# Refining a minibinder against a DUF3576 protein

The target is a DUF3576 domain-containing protein from Azospirillaceae. Its site comprises a loop leading into a strand, a nearby helix and a stretch near the C-terminus. A 73-residue minibinder meets this surface mainly through three strands.

Target sequence: MTLSPWMRAGAVAAALLLTGCSSSMAWLGGDPPPDDNSVPAAASPSLVGRGEWRGTLSRAQSTTYLVARNASEWQSLWDLVGTREPGTLPDRLMALGVFSGSRNSSGAGVEIVNTRVEHRDGMRDLLVVEFREFDQAAHMPNGSLTSPYAIVLVDWTDAPVRFAKVP

Starting binder: DDKLSPEQLKSELEKFFGEKEAERIIEKAKASGFSYIAKKKIGDYIVTAYVTYQDEDDEEYYYLNLIFKRLDQ

Predicted starting complex, target first:
Amino acid sequence: MTLSPWMRAGAVAAALLLTGCSSSMAWLGGDPPPDDNSVPAAASPSLVGRGEWRGTLSRAQSTTYLVARNASEWQSLWDLVGTREPGTLPDRLMALGVFSGSRNSSGAGVEIVNTRVEHRDGMRDLLVVEFREFDQAAHMPNGSLTSPYAIVLVDWTDAPVRFAKVP
Amino acid sequence: DDKLSPEQLKSELEKFFGEKEAERIIEKAKASGFSYIAKKKIGDYIVTAYVTYQDEDDEEYYYLNLIFKRLDQ
């Protein structure tokens, strides 16, 4: 069961092309995810002043918190979003991701509101990632399924991480 | 509800990763204190397990998302 041919015909015959400018349409340096998530990164400073993304759609069906400390994990994080990664993970940074899972509200969202270092006597410092879930359309319920997420870049650290939901 | 016990998580993971690798994934997520991502190629697709570990209010539990991606779309 481990060996199935992944054949797809004519992938090689792709004379590229004619369809226009897919690659040159990378918006403004590729900062936000390009396809399913049109919400740009928040204009306010990120929690650490570096890359930030939020969106209402992802592939996550249940709650997931992720830390991406290398390129492979960074790619996997964006696979969970369901869009192309916006670029390589910068050196000396890592990503924090909060995925709420499926919601039955078009106004459901999540944001990372703070990161802080918690000192613990006799133990390693802890990186605490504070996030908030909200629903901006509480009075307009509908059947629109969402799966909100928030991603931020922070300085790389091998510190243990805790995700904490705040009011 | 999304919360899984270690036994429930193992049951889900071993369907795709086998028992030994499922146990390893659970140990890795717990040892990290937050999450672990595992990938395995199975036939025509890659299975990715996104595992989150939580230890909250004297209760340990997990979250799992399994994503199945066909390699030639």

All structures and outcomes here are computed, so a prediction settles each comparison in place of an assay. Each variant is made from the running best, initially the starting binder. Mutations are always in the binder, and target residues are marked as such.

## 1. Variant I67V

I67, on the binder's third strand, rests against target R59 and L80. For I67V, predicted binding is about unchanged relative to the running best. Valine keeps target R59 but no longer reaches L80, suggesting that this particular contact is dispensable. The mutation is not kept.

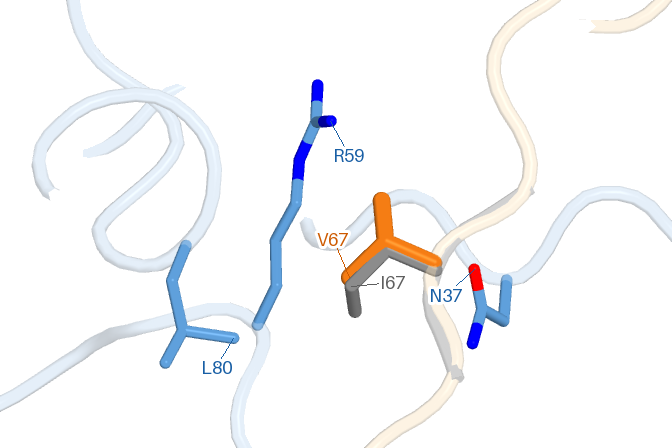
I67V is shown with the old side chain gray, the new one orange, and target N37, R59 and L80 blue. The close-ups each come from a single predicted structure, whose polar contacts are dashed; the text goes by what most predictions agree on, which may be fewer bonds.

## 2. Variant N65P

Third-strand N65 touches target A60 and hydrogen-bonds to target Q61, S62 and T64. What is modeled here is N65P, and it appears to impair binding severely. Proline merely rests on target T64, and the pose shifts. Losing the amide's hydrogen bonds is a likely cause, and proline may also distort the strand.

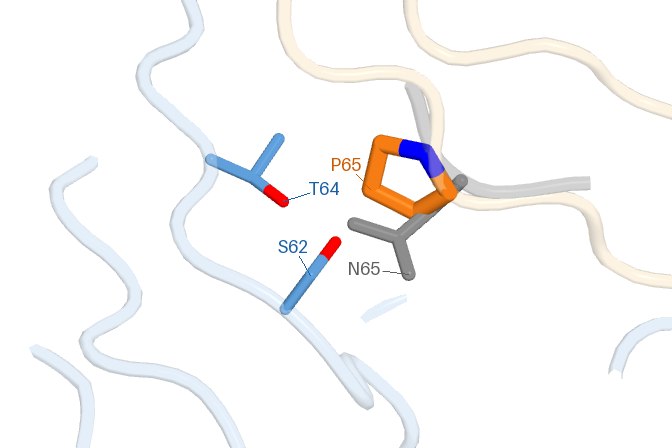
N65P is shown with target S62 and T64.

## 3. Variant Y63V, K69Y, L71M

On the third strand, Y63 lies against target T63 and K69 grazes target D79; loop residue L71 has no steady contact. The variant combining Y63V, K69Y and L71M is predicted to bind far less tightly than the running best.

Y69 engages target R59 and D79, but V63 scarcely reaches target T63, and binder L64 and N65 lose hydrogen bonds to target S62. A looser hold on that loop may be responsible, though no mutation is isolated.

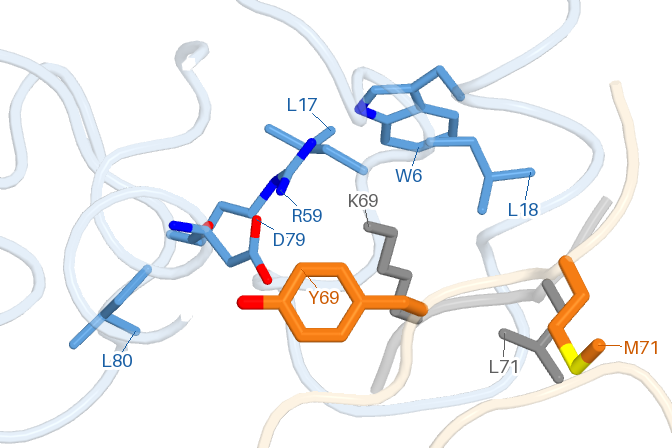
K69Y and L71M appear with target residues including R59, D79 and L80.

## 4. Variant K69A

K69 only brushes target D79. Per the model, binding after K69A moves neither up nor down appreciably. Alanine makes no steady contact, so the lysine seems to contribute little in this design. The running best stands.

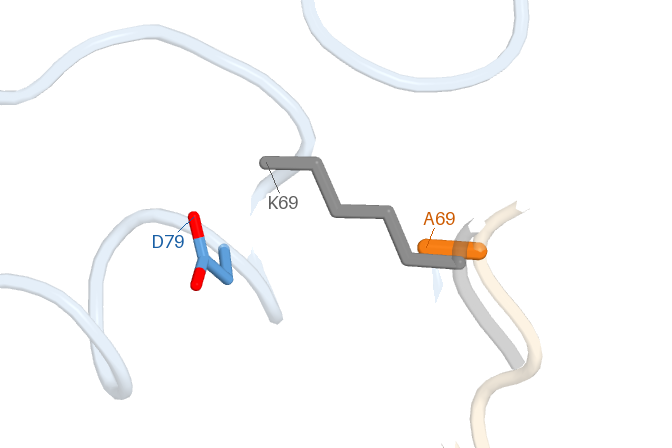
K69A is shown with target D79.

## 5. Variant K41G, N65L, R70K

N65 hydrogen-bonds to target Q61, S62 and T64, while binder strand residues K41 and R70 lack steady contacts. With K41G, N65L and R70K in place, the binder is predicted to underperform the running best.

L65 meets target S24, M25, A60 and L80 in a shifted pose, and K70 grazes target G29 and G30. Leucine cannot replace the amide's hydrogen bonds, a plausible cost, although glycine could also loosen the first strand.

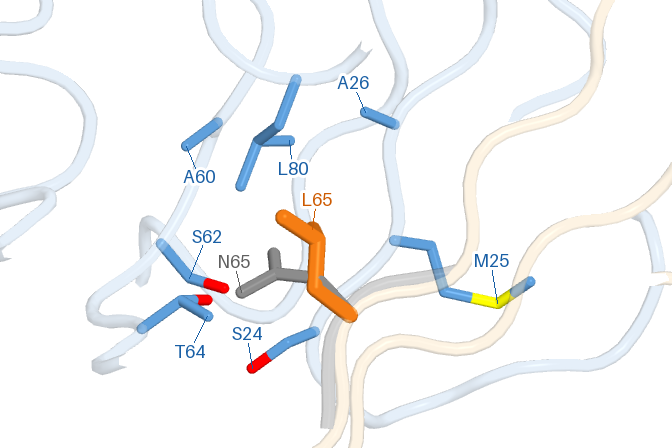
N65L appears with target residues including S24, M25, A60 and L80.

## 6. Variant Y50R

Second-strand Y50 nestles against target L66, S76 and L80, hydrogen-bonding to the backbone of the latter two. For Y50R, the computed call is greatly weakened binding. No reliable pose emerges, so the new contacts are unknown. A flexible, charged side chain probably substitutes poorly for a ring between leucines.

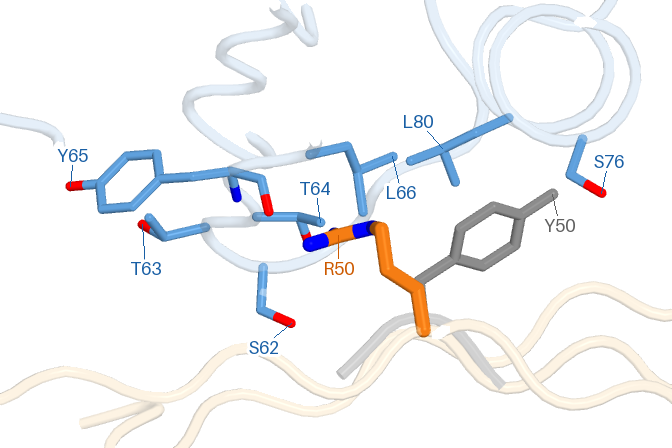
Y50R is laid onto the earlier pose, with target residues including L66, S76 and L80.

## 7. Variant F34Q

F34, in a binder loop, contacts target V67, R69 and V161. The modeled mutation is F34Q, and it appears to enhance binding, making this the running best.

Glutamine retains only target V67, and binder L64 and N65 each lose a hydrogen bond to target S62. These contacts do not explain the gain, though a polar residue may suit this loop better than a bulky ring.

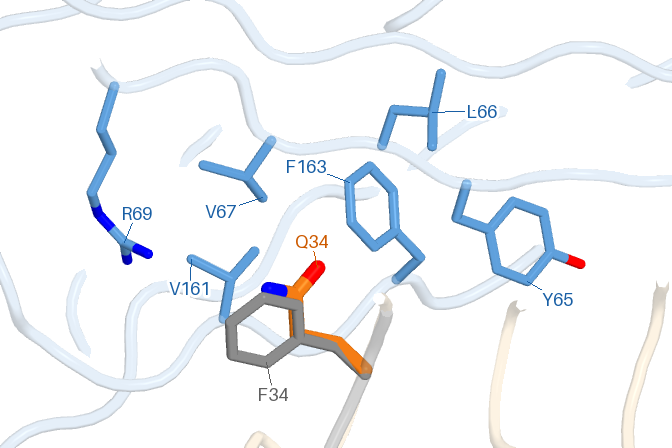
F34Q appears with target residues including V67, R69 and V161.

## 8. Variant D2S, S35I, I37D

Loop residue D2 touches target S62. On the first strand, S35 contacts target L66 and hydrogen-bonds to the target's Y65 backbone, while I37 covers target L66 and S76. Together, D2S, S35I and I37D are expected to give much looser binding than the running best.

S2 only skims the target, I35 spreads across target L66, V67, E73 and L77, and D37 hydrogen-bonds to target S76. Placing an acid near target E73 and D79 may be costly, but the effects cannot be separated.

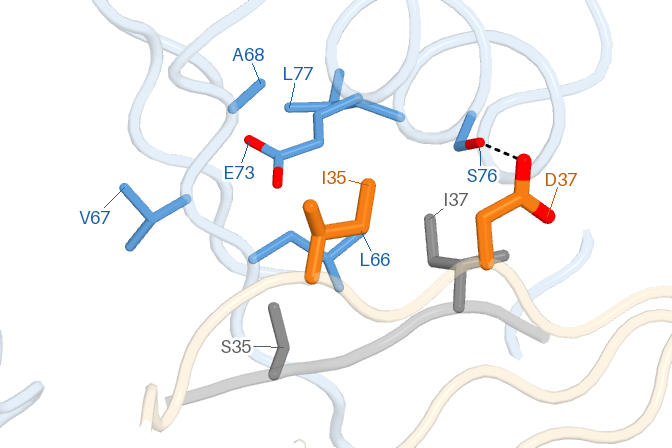
S35I and I37D appear with target residues including L66, E73 and S76.

## 9. Variant N65H

N65 still hydrogen-bonds to target T64 and the backbone of target Q61 and S62. Per the model, binding after N65H moves sharply downward. Histidine bonds instead to the target's R59 backbone and touches target A60, Q61 and L80. Polarity alone seems insufficient: asparagine's size and geometry probably matter.

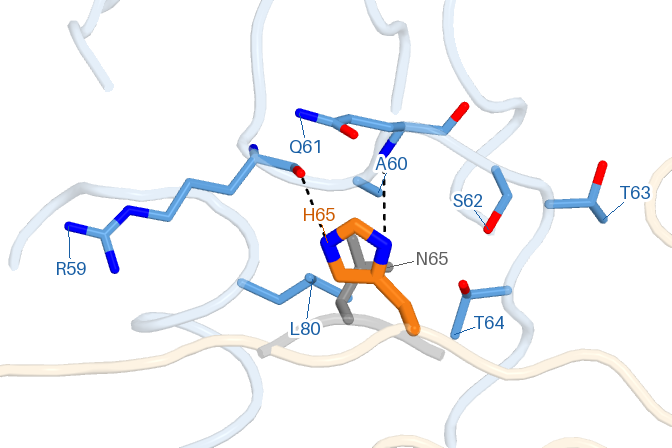
N65H is shown with target R59 through T64 and L80.

## 10. Variant Q8E, F16Y, I67L

Q8 and F16, in the first helix, have no steady target contact; I67 touches target R59 and L80. With Q8E, F16Y and I67L in place, the binder outperforms the running best in the prediction, and all three carry forward.

The pose shifts, L67 lies against target R59 and D79, Y16 grazes target D31, and E8 finds no steady partner. Leucine's different branching may fit better, but the helix mutations could also contribute.

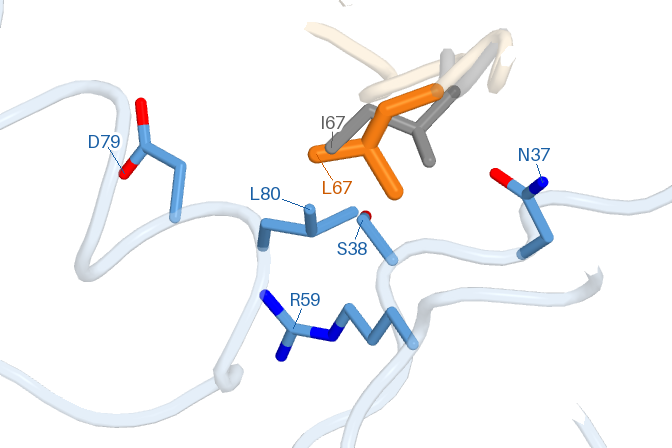
I67L appears with target residues including R59, D79 and L80.

## 11. Variant I37G, Y63F, L64I

I37 now contacts target L66, E73 and S76, Y63 meets target T63 and Y65, and L64 brushes target S62. For I37G, Y63F and L64I together, predicted binding is greatly weakened relative to the running best.

The binder adopts a different pose. F63 and I64 keep their predecessors' partners, whereas G37 has none. Removing the side chain at position 37 is therefore the leading suspect, though it is not tested alone.

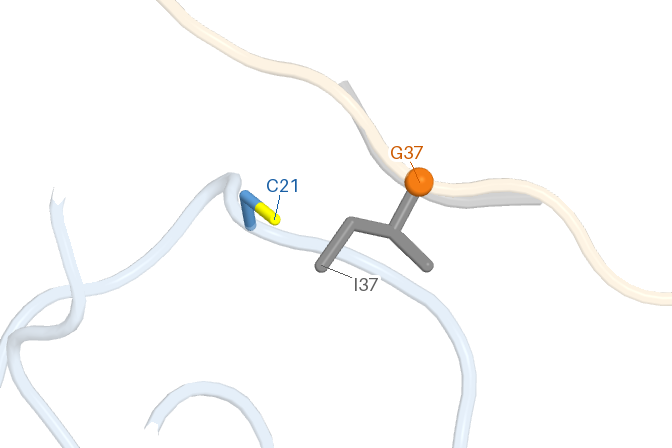
I37G is shown with target C21.

## 12. Variant Q54V

Second-strand Q54 leans on target Y65. When Q54V is modeled, it appears to leave binding essentially unaffected, and it is not kept. Valine hardly reaches that ring, suggesting that close packing from this position is optional.

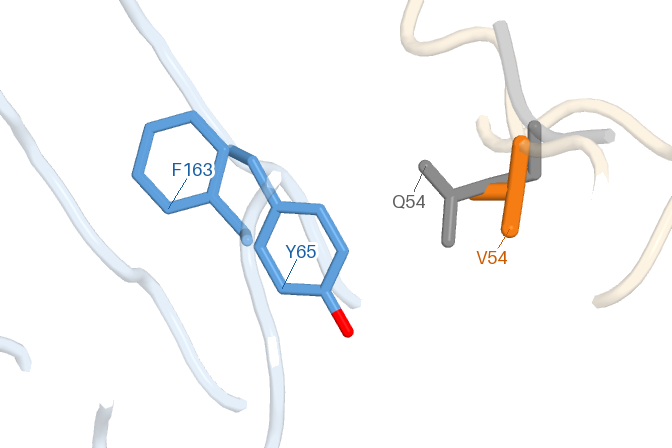
Q54V is shown with target Y65 and F163.

## 13. Variant K3R

K3, in the binder's N-terminal loop, has no steady target partner. Taken alone, K3R is predicted to give about the same binding as the running best, which stands. Arginine preserves the charge and also finds no partner, which probably explains the result.

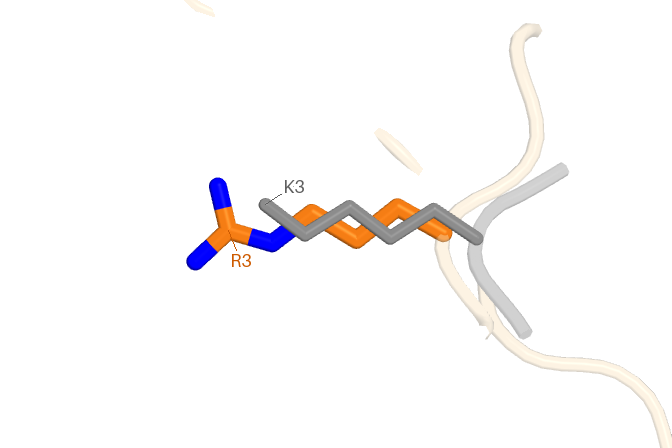
K3R is shown with no target residue close enough to draw.

## 14. Variant L67F

L67 sits against target R59 and D79. Computed binding after L67F moves steeply downward. Phenylalanine contacts target R59 and L80, but in the shifted pose binder N65 loses target A60 and binder I37 loses target E73. Since valine, isoleucine and leucine are all accommodated, the ring may be too bulky.

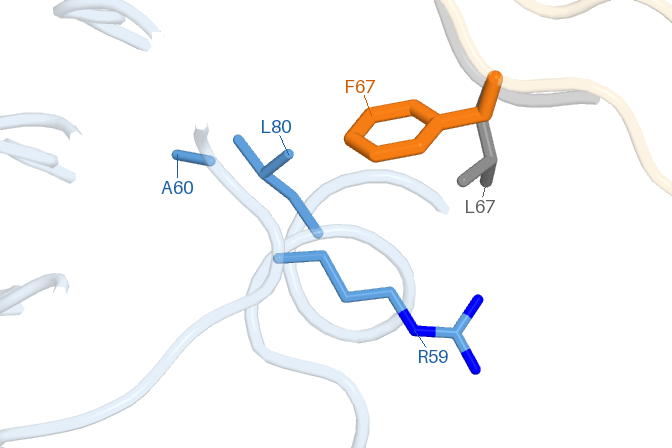
L67F is shown with target R59, A60 and L80.

## 15. Variant E12I, I26V, Q34S

Helix residues E12 and I26 lack steady target contacts, while Q34 now touches target V67 and V161. With E12I, I26V and Q34S in place, the binder is predicted to outperform the running best, and it takes over that role.

S34 keeps only target V161, and neither helix position gains a contact. Binder Q54 now hydrogen-bonds to the target's F163 backbone, the binder's D55 backbone bonds to target R162, and binder D2 reaches target T63. A smaller residue at position 34 may let the binder settle against the target's C-terminal strand, though the helix mutations may share the credit.

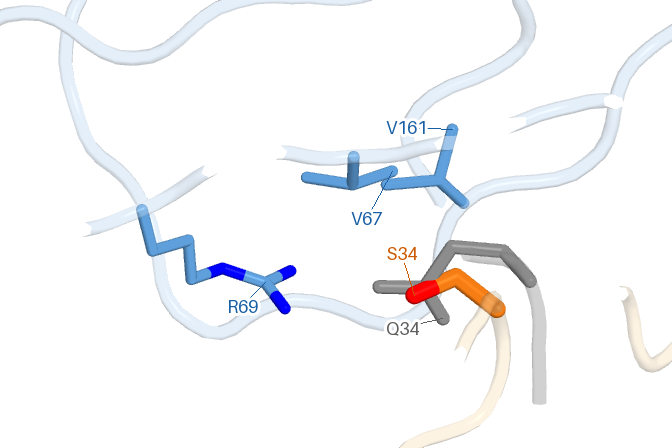
Q34S is shown with target V67, R69 and V161.

## 16. Variant K3Q, Y50W, D72A

Y50 fits against target L66, S76 and L80; loop residues K3 and D72 have no steady partners. For K3Q, Y50W and D72A, the computed call is weaker binding than the running best.

Of the new residues, only W50 engages the target, touching its L66, D79 and L80 and retaining the bond to its S76 backbone. Binder L64 loses its bond to target S62, and binder L67 leaves target D79. The larger ring may displace the binder's sheet, although its effect is not isolated.

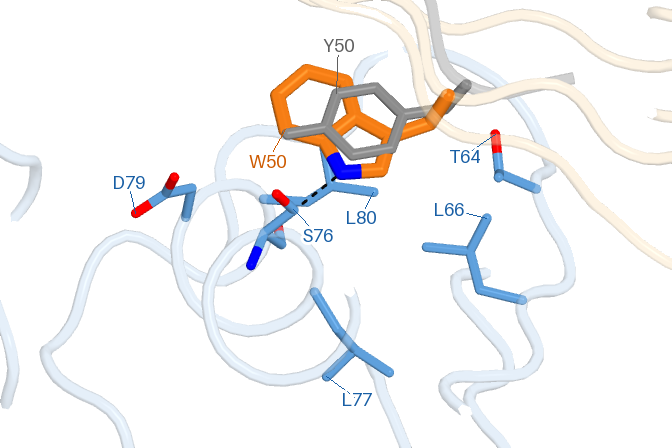
Y50W appears with target residues including L66, S76, D79 and L80.

## 17. Variant D1Y

D1, at the binder's N-terminus, makes no steady contact. In the prediction, the D1Y variant may well bind less tightly than the running best. The new residue's backbone hydrogen-bonds to target S62, but binder D2 loses its packing there and its hydrogen bonds to target T63. This looks like an unfavorable trade.

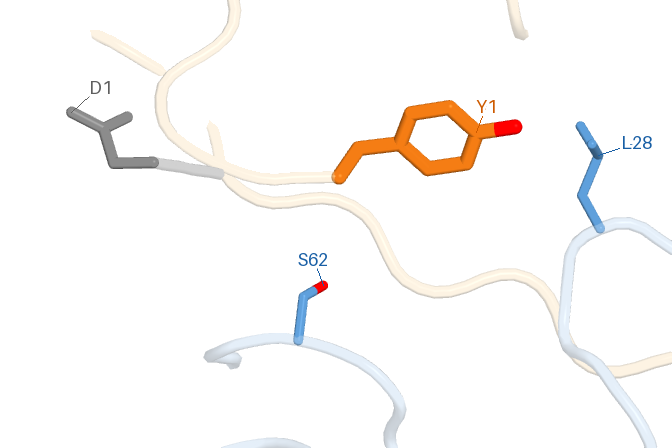
D1Y is shown with target L28 and S62.

## The resulting design

Variant 15 is the overall best. It carries Q8E, E12I, F16Y, I26V, F34S (by way of F34Q) and I67L. Its interface is confidently modeled, and its predicted binding is far better than that of the starting binder.

Final sequence: DDKLSPEELKSILEKYFGEKEAERIVEKAKASGSSYIAKKKIGDYIVTAYVTYQDEDDEEYYYLNLLFKRLDQ

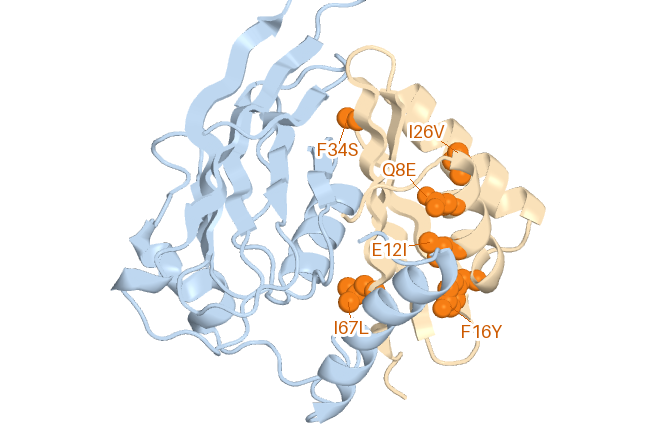
The final complex shows the target pale blue, the binder pale orange and the side chains that differ from the start as orange spheres.

## What this target wants from a binder

The predictions favor keeping binder Y50 and N65. The tyrosine lays a ring against target L66 and L80 while bonding to the target's S76 backbone, and the asparagine's compact amide ties into target Q61, S62 and T64. Combined mutations also point, less firmly, to a hydrophobic I37 against the target helix and an aromatic residue at binder position 63 beside target T63 and Y65.

At binder position 67, the predictions favor an aliphatic side chain against target R59, with leucine in the best design. At position 34 they favor a polar residue, glutamine or serine, over phenylalanine. Binder D2's hold on target S62 and T63 also seems worth preserving, while K3R, Q54V and K69A are tolerated in the designs where they are tried.

The predictions disfavor replacing binder N65 or introducing arginine at 50, phenylalanine at 67 or tyrosine at 1. Tryptophan at 50 and glycine or aspartate at 37 are suspect too, though each is seen only alongside other mutations.